Minibinder design against sablefish interleukin-15-like protein

The target is interleukin-15-like isoform X1 from Anoplopoma fimbria, or possibly one domain of it.

Target sequence: MLRGRLSPASLYLCLVCLLGLPTQPAAKPCRTEDLLTRLNKTIINTTLQDLTSRLYTPTREDFQQKCPRSTLRCLSAEIHVLFEEWKTITVQAPGELRMKSMLEKLQLYFSEKEPMCRKCELLQEKNAEEFLKQLHEIIQMANMICSKDF

Starting binder: SPDVFKVLMRIRDIDGFEIDKFFYAETVEEIVANIRYYIQMYDVAEIILDIETPDGETAIIRLIAEEPLSDDGTLPLVVEFDGRTARVTIQN

Structure prediction before any mutation:
Amino acid sequence: MLRGRLSPASLYLCLVCLLGLPTQPAAKPCRTEDLLTRLNKTIINTTLQDLTSRLYTPTREDFQQKCPRSTLRCLSAEIHVLFEEWKTITVQAPGELRMKSMLEKLQLYFSEKEPMCRKCELLQEKNAEEFLKQLHEIIQMANMICSKDF
Amino acid sequence: SPDVFKVLMRIRDIDGFEIDKFFYAETVEEIVANIRYYIQMYDVAEIILDIETPDGETAIIRLIAEEPLSDDGTLPLVVEFDGRTARVTIQN
């Protein structure tokens, strides 16, 4: 029934039935794929070239070593600054929506135990393109960590 | 020619982003597992499945999220095929 020769109607009925079945609870995912999709669309947008913001930009080491929450908090604050400038140039693109809140929620998947972490305003300032590319790399690392928990 | 379902899944999220996924599946259970996975990854408004069965027959199945994500992790869906509808609530 579930493989081999199925009519389209039988396929539909099997799919509906299986969707309704209880499943073993899986580990809660980080939902990093949505962030990566939105970042990819933002990075290729030509409006990016017109932005003048200088953004505090954490390193990969800030995220990897001992400060993942502080890093994500800083990135969340800076993405907000970037998109506030973006709105002054053009209508906000749908890819920009909810990224601040997604980054804030992503913090919850990382330990609250943070030693002395660098304050956001002490980090190197970078332009919008460099900032977004670094953010993309950090979210890729977060995605890898979340995949290991599955 | 492998004996598989060929699945093109088009996901539209609540902000209007469209994401295409293509995969092979040996069973309907694998198709469902992919649906459950992507519902966890995106704020899904709609999924369209264009499925080619191992026999080469085609089916277009629509899943429509009637309500936004619930706090308890449930997502009520309407599943449509060829004028038929069914209501299913997924718990993820």

All structures and effects on binding described here come from computation, and none has been measured.

The first variant combines I19A, M41F, V79I and E80K. Binder Met41 rests against target Pro29 and Glu33, and Val79 against target Tyr12 and Val16, while Ile19 and Glu80 make little or no contact. The modelled interface deteriorates. Ile79 keeps the valine's partners, but Phe41 moves to target Met102, so lost packing at position 41 may contribute.

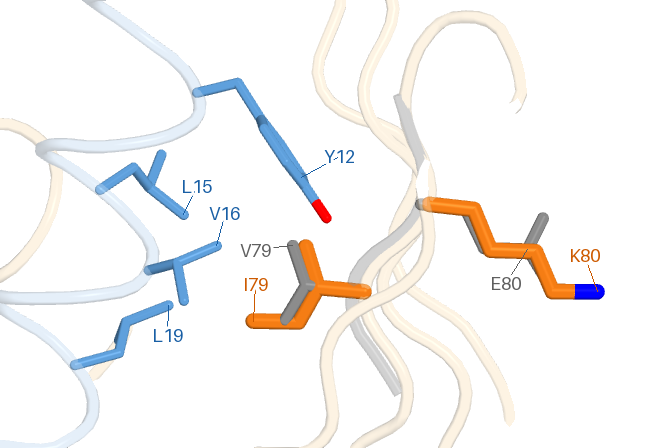
V79I and E80K near target Tyr12 and Val16, with old side chains in gray, new ones in orange and target residues in blue. Throughout, dashed lines are the polar contacts of just the one model drawn; the text goes by what most predictions agree on, which may be fewer bonds.

Again from the starting binder come D13F, E29M, M41D and Y42K. Asp13 pairs with target Arg38, while Glu29, Met41 and Tyr42 touch target Leu18, Glu33 and Asp34, respectively. The set is predicted to be deleterious. Asp41 gains salt bridges to target Arg31, Arg98 and Lys105, but these apparently cannot offset losses that include the Arg38 pairing and all steady contact at binder position 42.

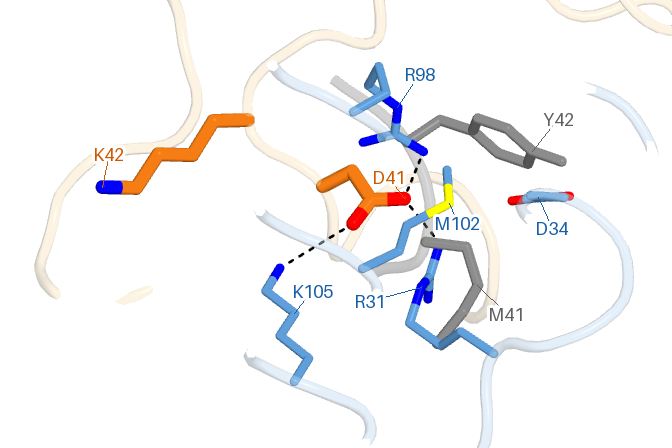
M41D and Y42K with target Arg31, Asp34, Arg98 and Lys105.

M41Q and F81Y replace the helix methionine beside target Pro29 and Glu33 and a strand phenylalanine covering target Pro8, Ala9 and Tyr12. The modelled interface improves, and this variant becomes the running best. Tyr81 keeps the same partners, whereas Gln41 hydrogen-bonds to the target backbone at Cys30, Thr32 and Glu33. Its amide can satisfy exposed backbone groups as methionine cannot, a plausible source of the pair's gain.

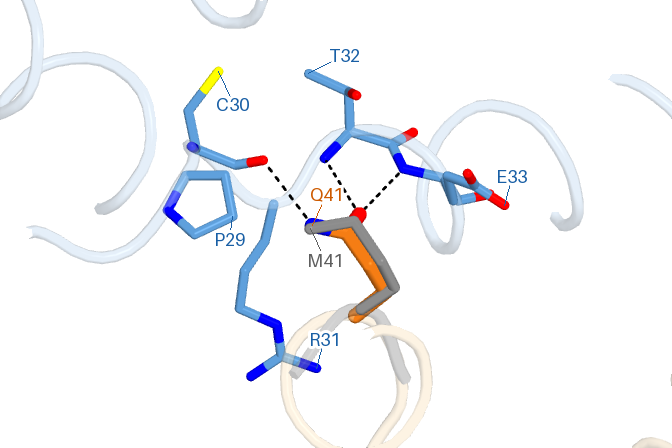
M41Q beside the target stretch from Pro29 to Glu33.

The next variant carries V32A, L49K, E57Q and N92T. Helix residue Val32 nestles among target Leu15, Leu18 and Leu19, Glu57 touches target Pro8, and binder Leu49 and Asn92 are peripheral. The combination is predicted to be strongly deleterious. The binder cannot be placed reliably, so its new contacts are unknown, although shrinking Val32 could leave a gap against the leucines.

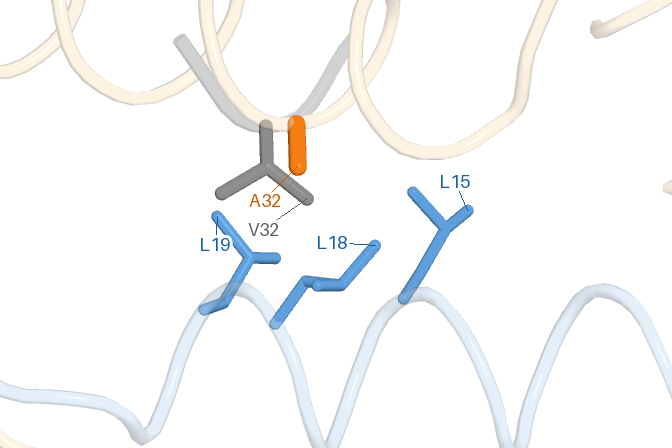
V32A with target Leu15, Leu18 and Leu19.

V28T, R36L, Y42E and D43N alter the helix and the following loop. Val28 sits among target leucines, Arg36 bonds to the target backbone at Leu19 and Leu21, Tyr42 bonds to target Thr37, and Asp43 pairs with target Arg31 and Arg98. Here the modelled interface deteriorates sharply. The binder shifts, Thr28 retains only target Cys14, and those polar links disappear. Losses of both nonpolar packing and polar anchoring probably contribute.

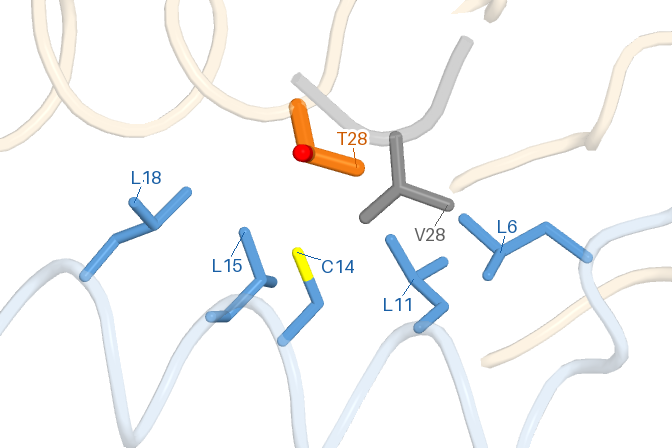
V28T among target Leu11, Cys14, Leu15 and Leu18.

Y37W alone replaces a helix tyrosine that lies against target Glu33 and hydrogen-bonds to it. The replacement is predicted to be deleterious. Trp37 finds no lasting contact, suggesting that in this setting the larger ring gives up the tyrosine's interaction with nothing in return.

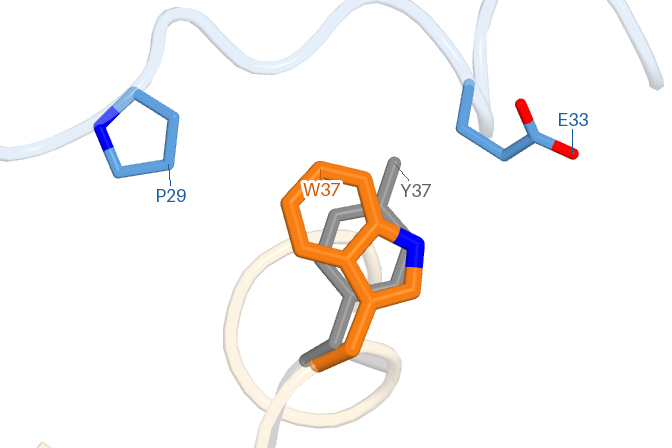
Y37W near target Pro29 and Glu33.

F17N, T27V, E67R and R84K come together. Phe17, on a strand, lies against target Arg38, Lys41, Pro94 and Gly95. Thr27 grazes target Arg3, Arg84 leans on target Tyr12, and Glu67 has no steady partner. The modelled interface improves, and all four enter the running best. Asn17 hydrogen-bonds to target Lys41, and Val27 meets the target's N-terminus. Binder Tyr37 also now reaches target Phe150, and binder Tyr38 reaches target Glu33. Any of these may help, and no single replacement can be credited.

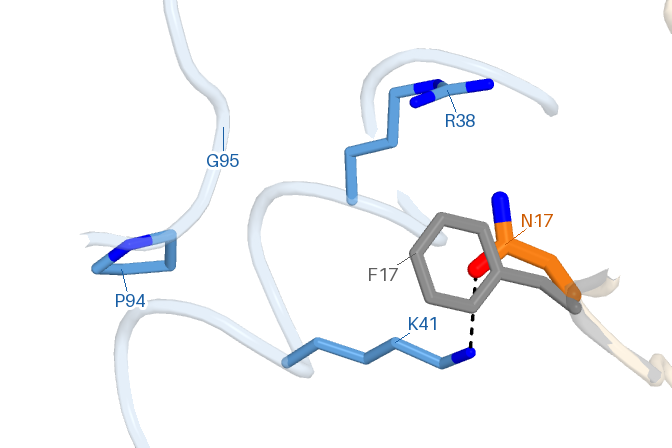
F17N with target Arg38, Lys41, Pro94 and Gly95.

Another variant introduces D13Q, I31F, Y81F and A86L. Asp13 pairs with target Arg38, Ile31 brushes target Leu15, and Tyr81 and Ala86 both contact target Tyr12. The predicted effect is strongly deleterious, and no dependable binding arrangement emerges. Phe81 was accommodated in the starting binder, so crowding by Phe31 or Leu86, or loss of the salt bridge, seems a likelier cause.

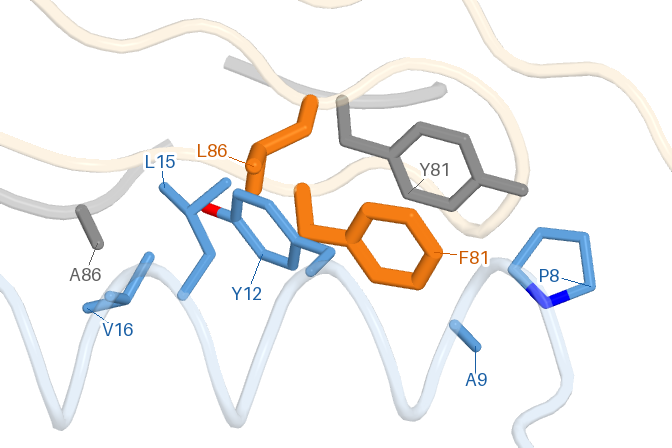
Y81F and A86L laid onto the earlier pose, near target Pro8, Tyr12 and Val16.

V27R and Q41F change the loop valine touching the target's N-terminus and the glutamine bonded to its backbone. The modelled interface deteriorates markedly. Arg27 makes only glancing contact, and Phe41 lies against target Pro29 and Lys105 without the glutamine's hydrogen bonds. A phenyl ring cannot replace those bonds, which probably explains part of the loss.

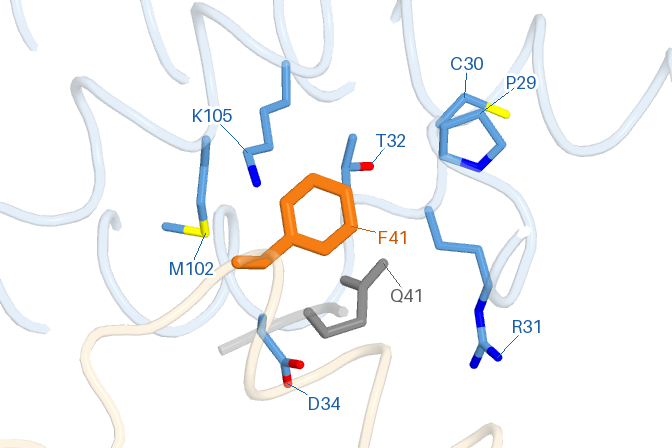
Q41F with target Pro29, Cys30, Thr32 and Lys105.

A33W and T89I affect residues that only skim target Phe150 and Leu19, respectively. Together they are predicted to be highly deleterious. Trp33 meets the target from Ala26 to Pro29, but the binder shifts and its Asp13 loses target Arg38. The bulky ring may gain local contact by displacing the wider interface.

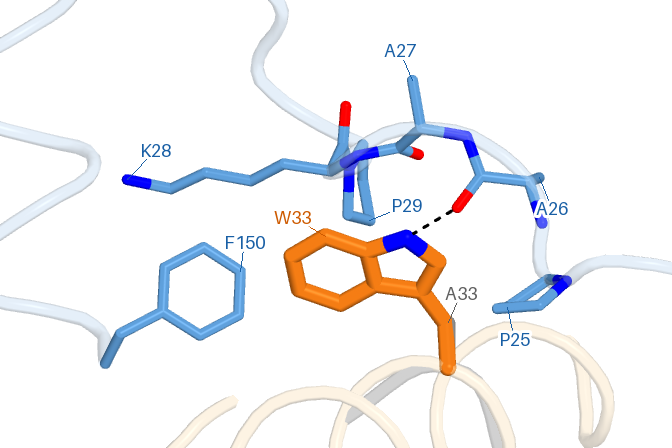
A33W beside target Ala26, Lys28, Pro29 and Phe150.

I19V shortens a strand residue resting on target Thr37. It is predicted to be neutral and is not carried forward. Val19 scarcely reaches the threonine, suggesting that this contact matters little.

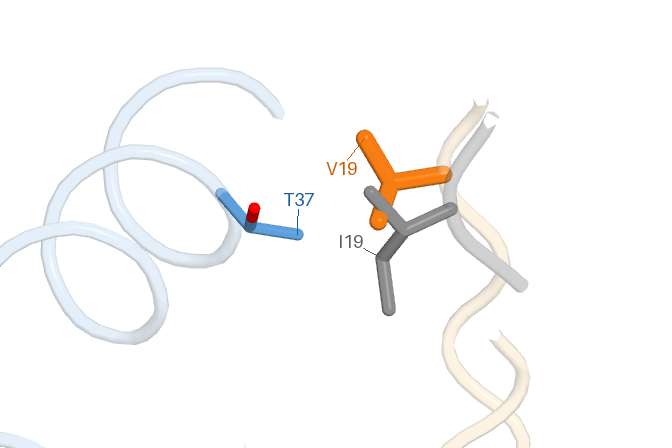
I19V beside target Thr37.

Q41M restores the starting residue where glutamine bonds to the backbone of target Cys30, Thr32 and Glu33. With this single replacement the modelled interface deteriorates greatly. Met41 touches target Cys30 and Arg31, but the hydrogen bonds vanish, and binder Asp13 and Asp15 lose their respective pairings with target Arg38 and Arg98. This isolates the value of Gln41, whose amide seems to hold the neighboring interface in register.

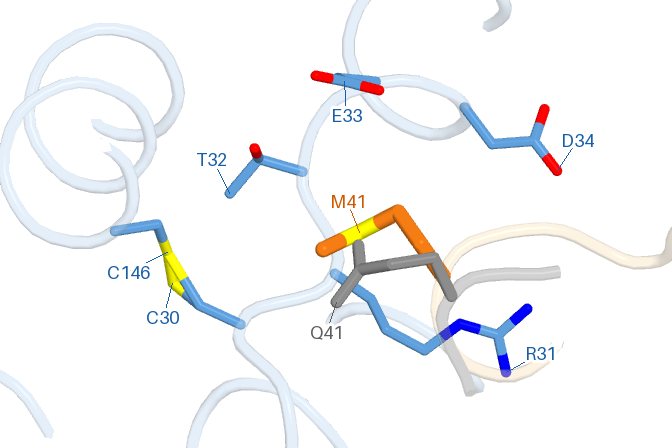
Q41M with target Cys30, Arg31, Thr32 and Glu33.

E57F puts an aromatic ring at a strand position adjoining target Pro8. The change is predicted to be deleterious. Phe57 still touches the proline, while binder Phe5 and Val27 rearrange or lose contacts near the target's N-terminus. The local contacts offer no clear explanation.

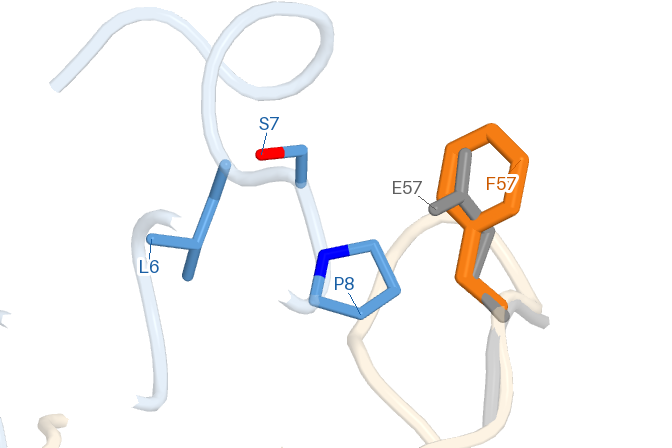
E57F near target Leu6, Ser7 and Pro8.

Y38K replaces a helix tyrosine lying against target Glu33. The modelled interface deteriorates substantially. Lys38 forms a salt bridge to that glutamate, but binder Lys21 loses its own, and binder Tyr42 no longer bonds to the glutamate's backbone. The new charge may simply displace an existing partner while sacrificing the ring's packing.

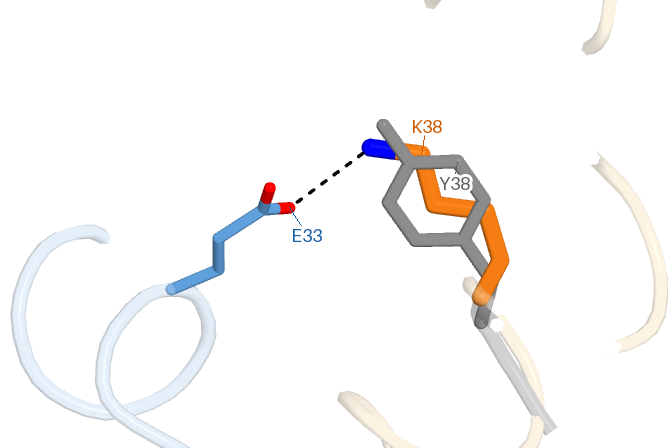
Y38K beside target Glu33.

Y37W is now made in the current running best, where Tyr37 bonds to target Glu33 and also touches target Ser147 and Phe150. It is predicted to be beneficial and is carried forward. Trp37 preserves these interactions and adds target Cys146. The same replacement was unfavorable earlier, so the intervening changes probably position the ring where its larger surface can meet the target's C-terminal region.

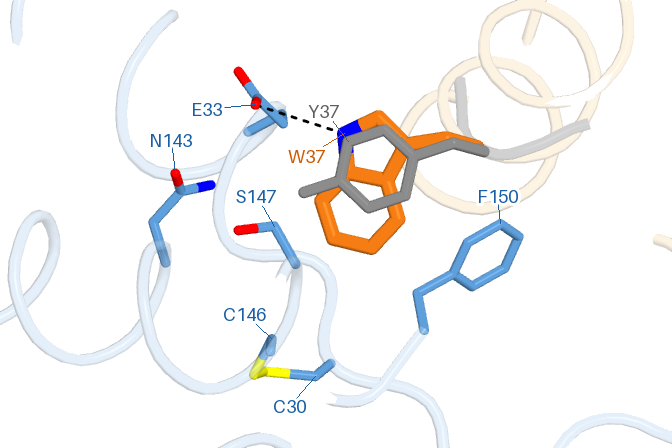
Y37W with target Glu33, Cys146, Ser147 and Phe150.

F5M, W37D, Y42N and E80W are then combined. Phe5 contacts target Leu11, Trp37 spans target Glu33 and the C-terminal region, Tyr42 covers target Glu33, Asp34 and Thr37, and Glu80 grazes target Tyr12. The modelled interface deteriorates severely. All the new side chains make only marginal contact. Lost aromatic packing is a likely cause, though the individual effects cannot be separated.

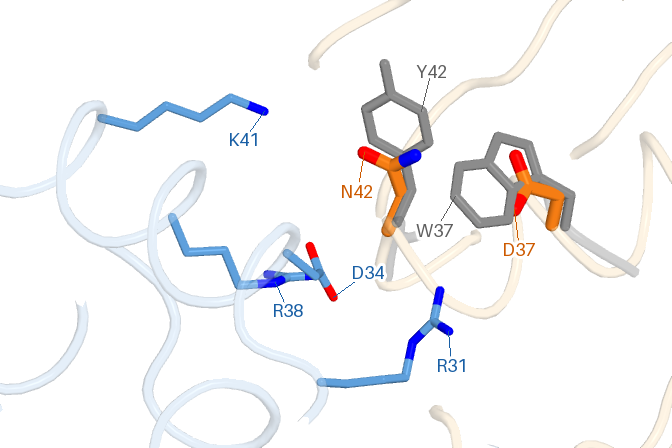
Y42N and W37D with target Arg31, Asp34, Arg38 and Lys41.

The best design overall carries F17N, T27V, Y37W, M41Q, E67R, F81Y and R84K. Its interface is confidently predicted and, as modelled, far better than the starting one.

Final binder: SPDVFKVLMRIRDIDGNEIDKFFYAEVVEEIVANIRWYIQQYDVAEIILDIETPDGETAIIRLIAERPLSDDGTLPLVVEYDGKTARVTIQN

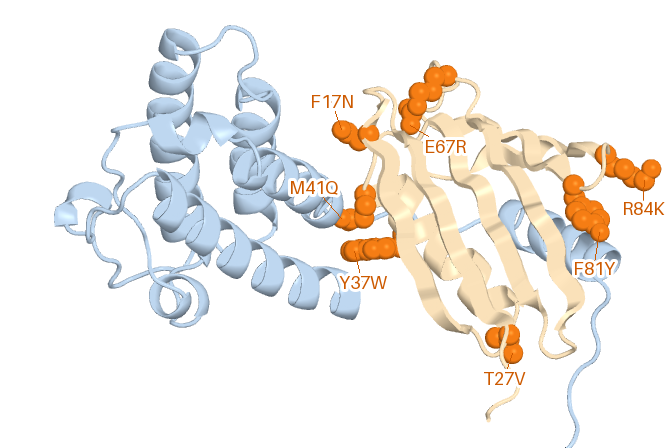
The whole final complex, with the target in pale blue, the binder in pale orange and side chains that differ from the start as orange spheres.

The predictions favor a binder that covers the target's hydrophobic N-terminal helix while making precise polar contacts around target Glu33. Binder Val28, Val32 and Ile35 supply aliphatic packing against the target leucines, and Ile61, Val79 and an aromatic residue at 81 surround target Tyr12. These positions are supported mainly by their modelled contacts, since none was varied alone.

On the polar side, the clearest predicted preferences are for glutamine at binder position 41, bonding to the target backbone, and tyrosine over lysine at 38. Position 37 suits an aromatic hydrogen-bond donor, with tryptophan favored when it can reach target Cys146 and Phe150. Binder Asn17, Arg36 and Tyr42 add hydrogen bonds, while Asp13, Asp15 and Asp43 pair with target arginines. Position 19 tolerates isoleucine or valine. The predictions disfavor hydrophobic residues at 41, phenylalanine at 57, and combinations that remove Tyr42, shrink Val32 or put bulk at 33 or 86. A new salt bridge or larger side chain is not expected to help if it displaces contacts already in place.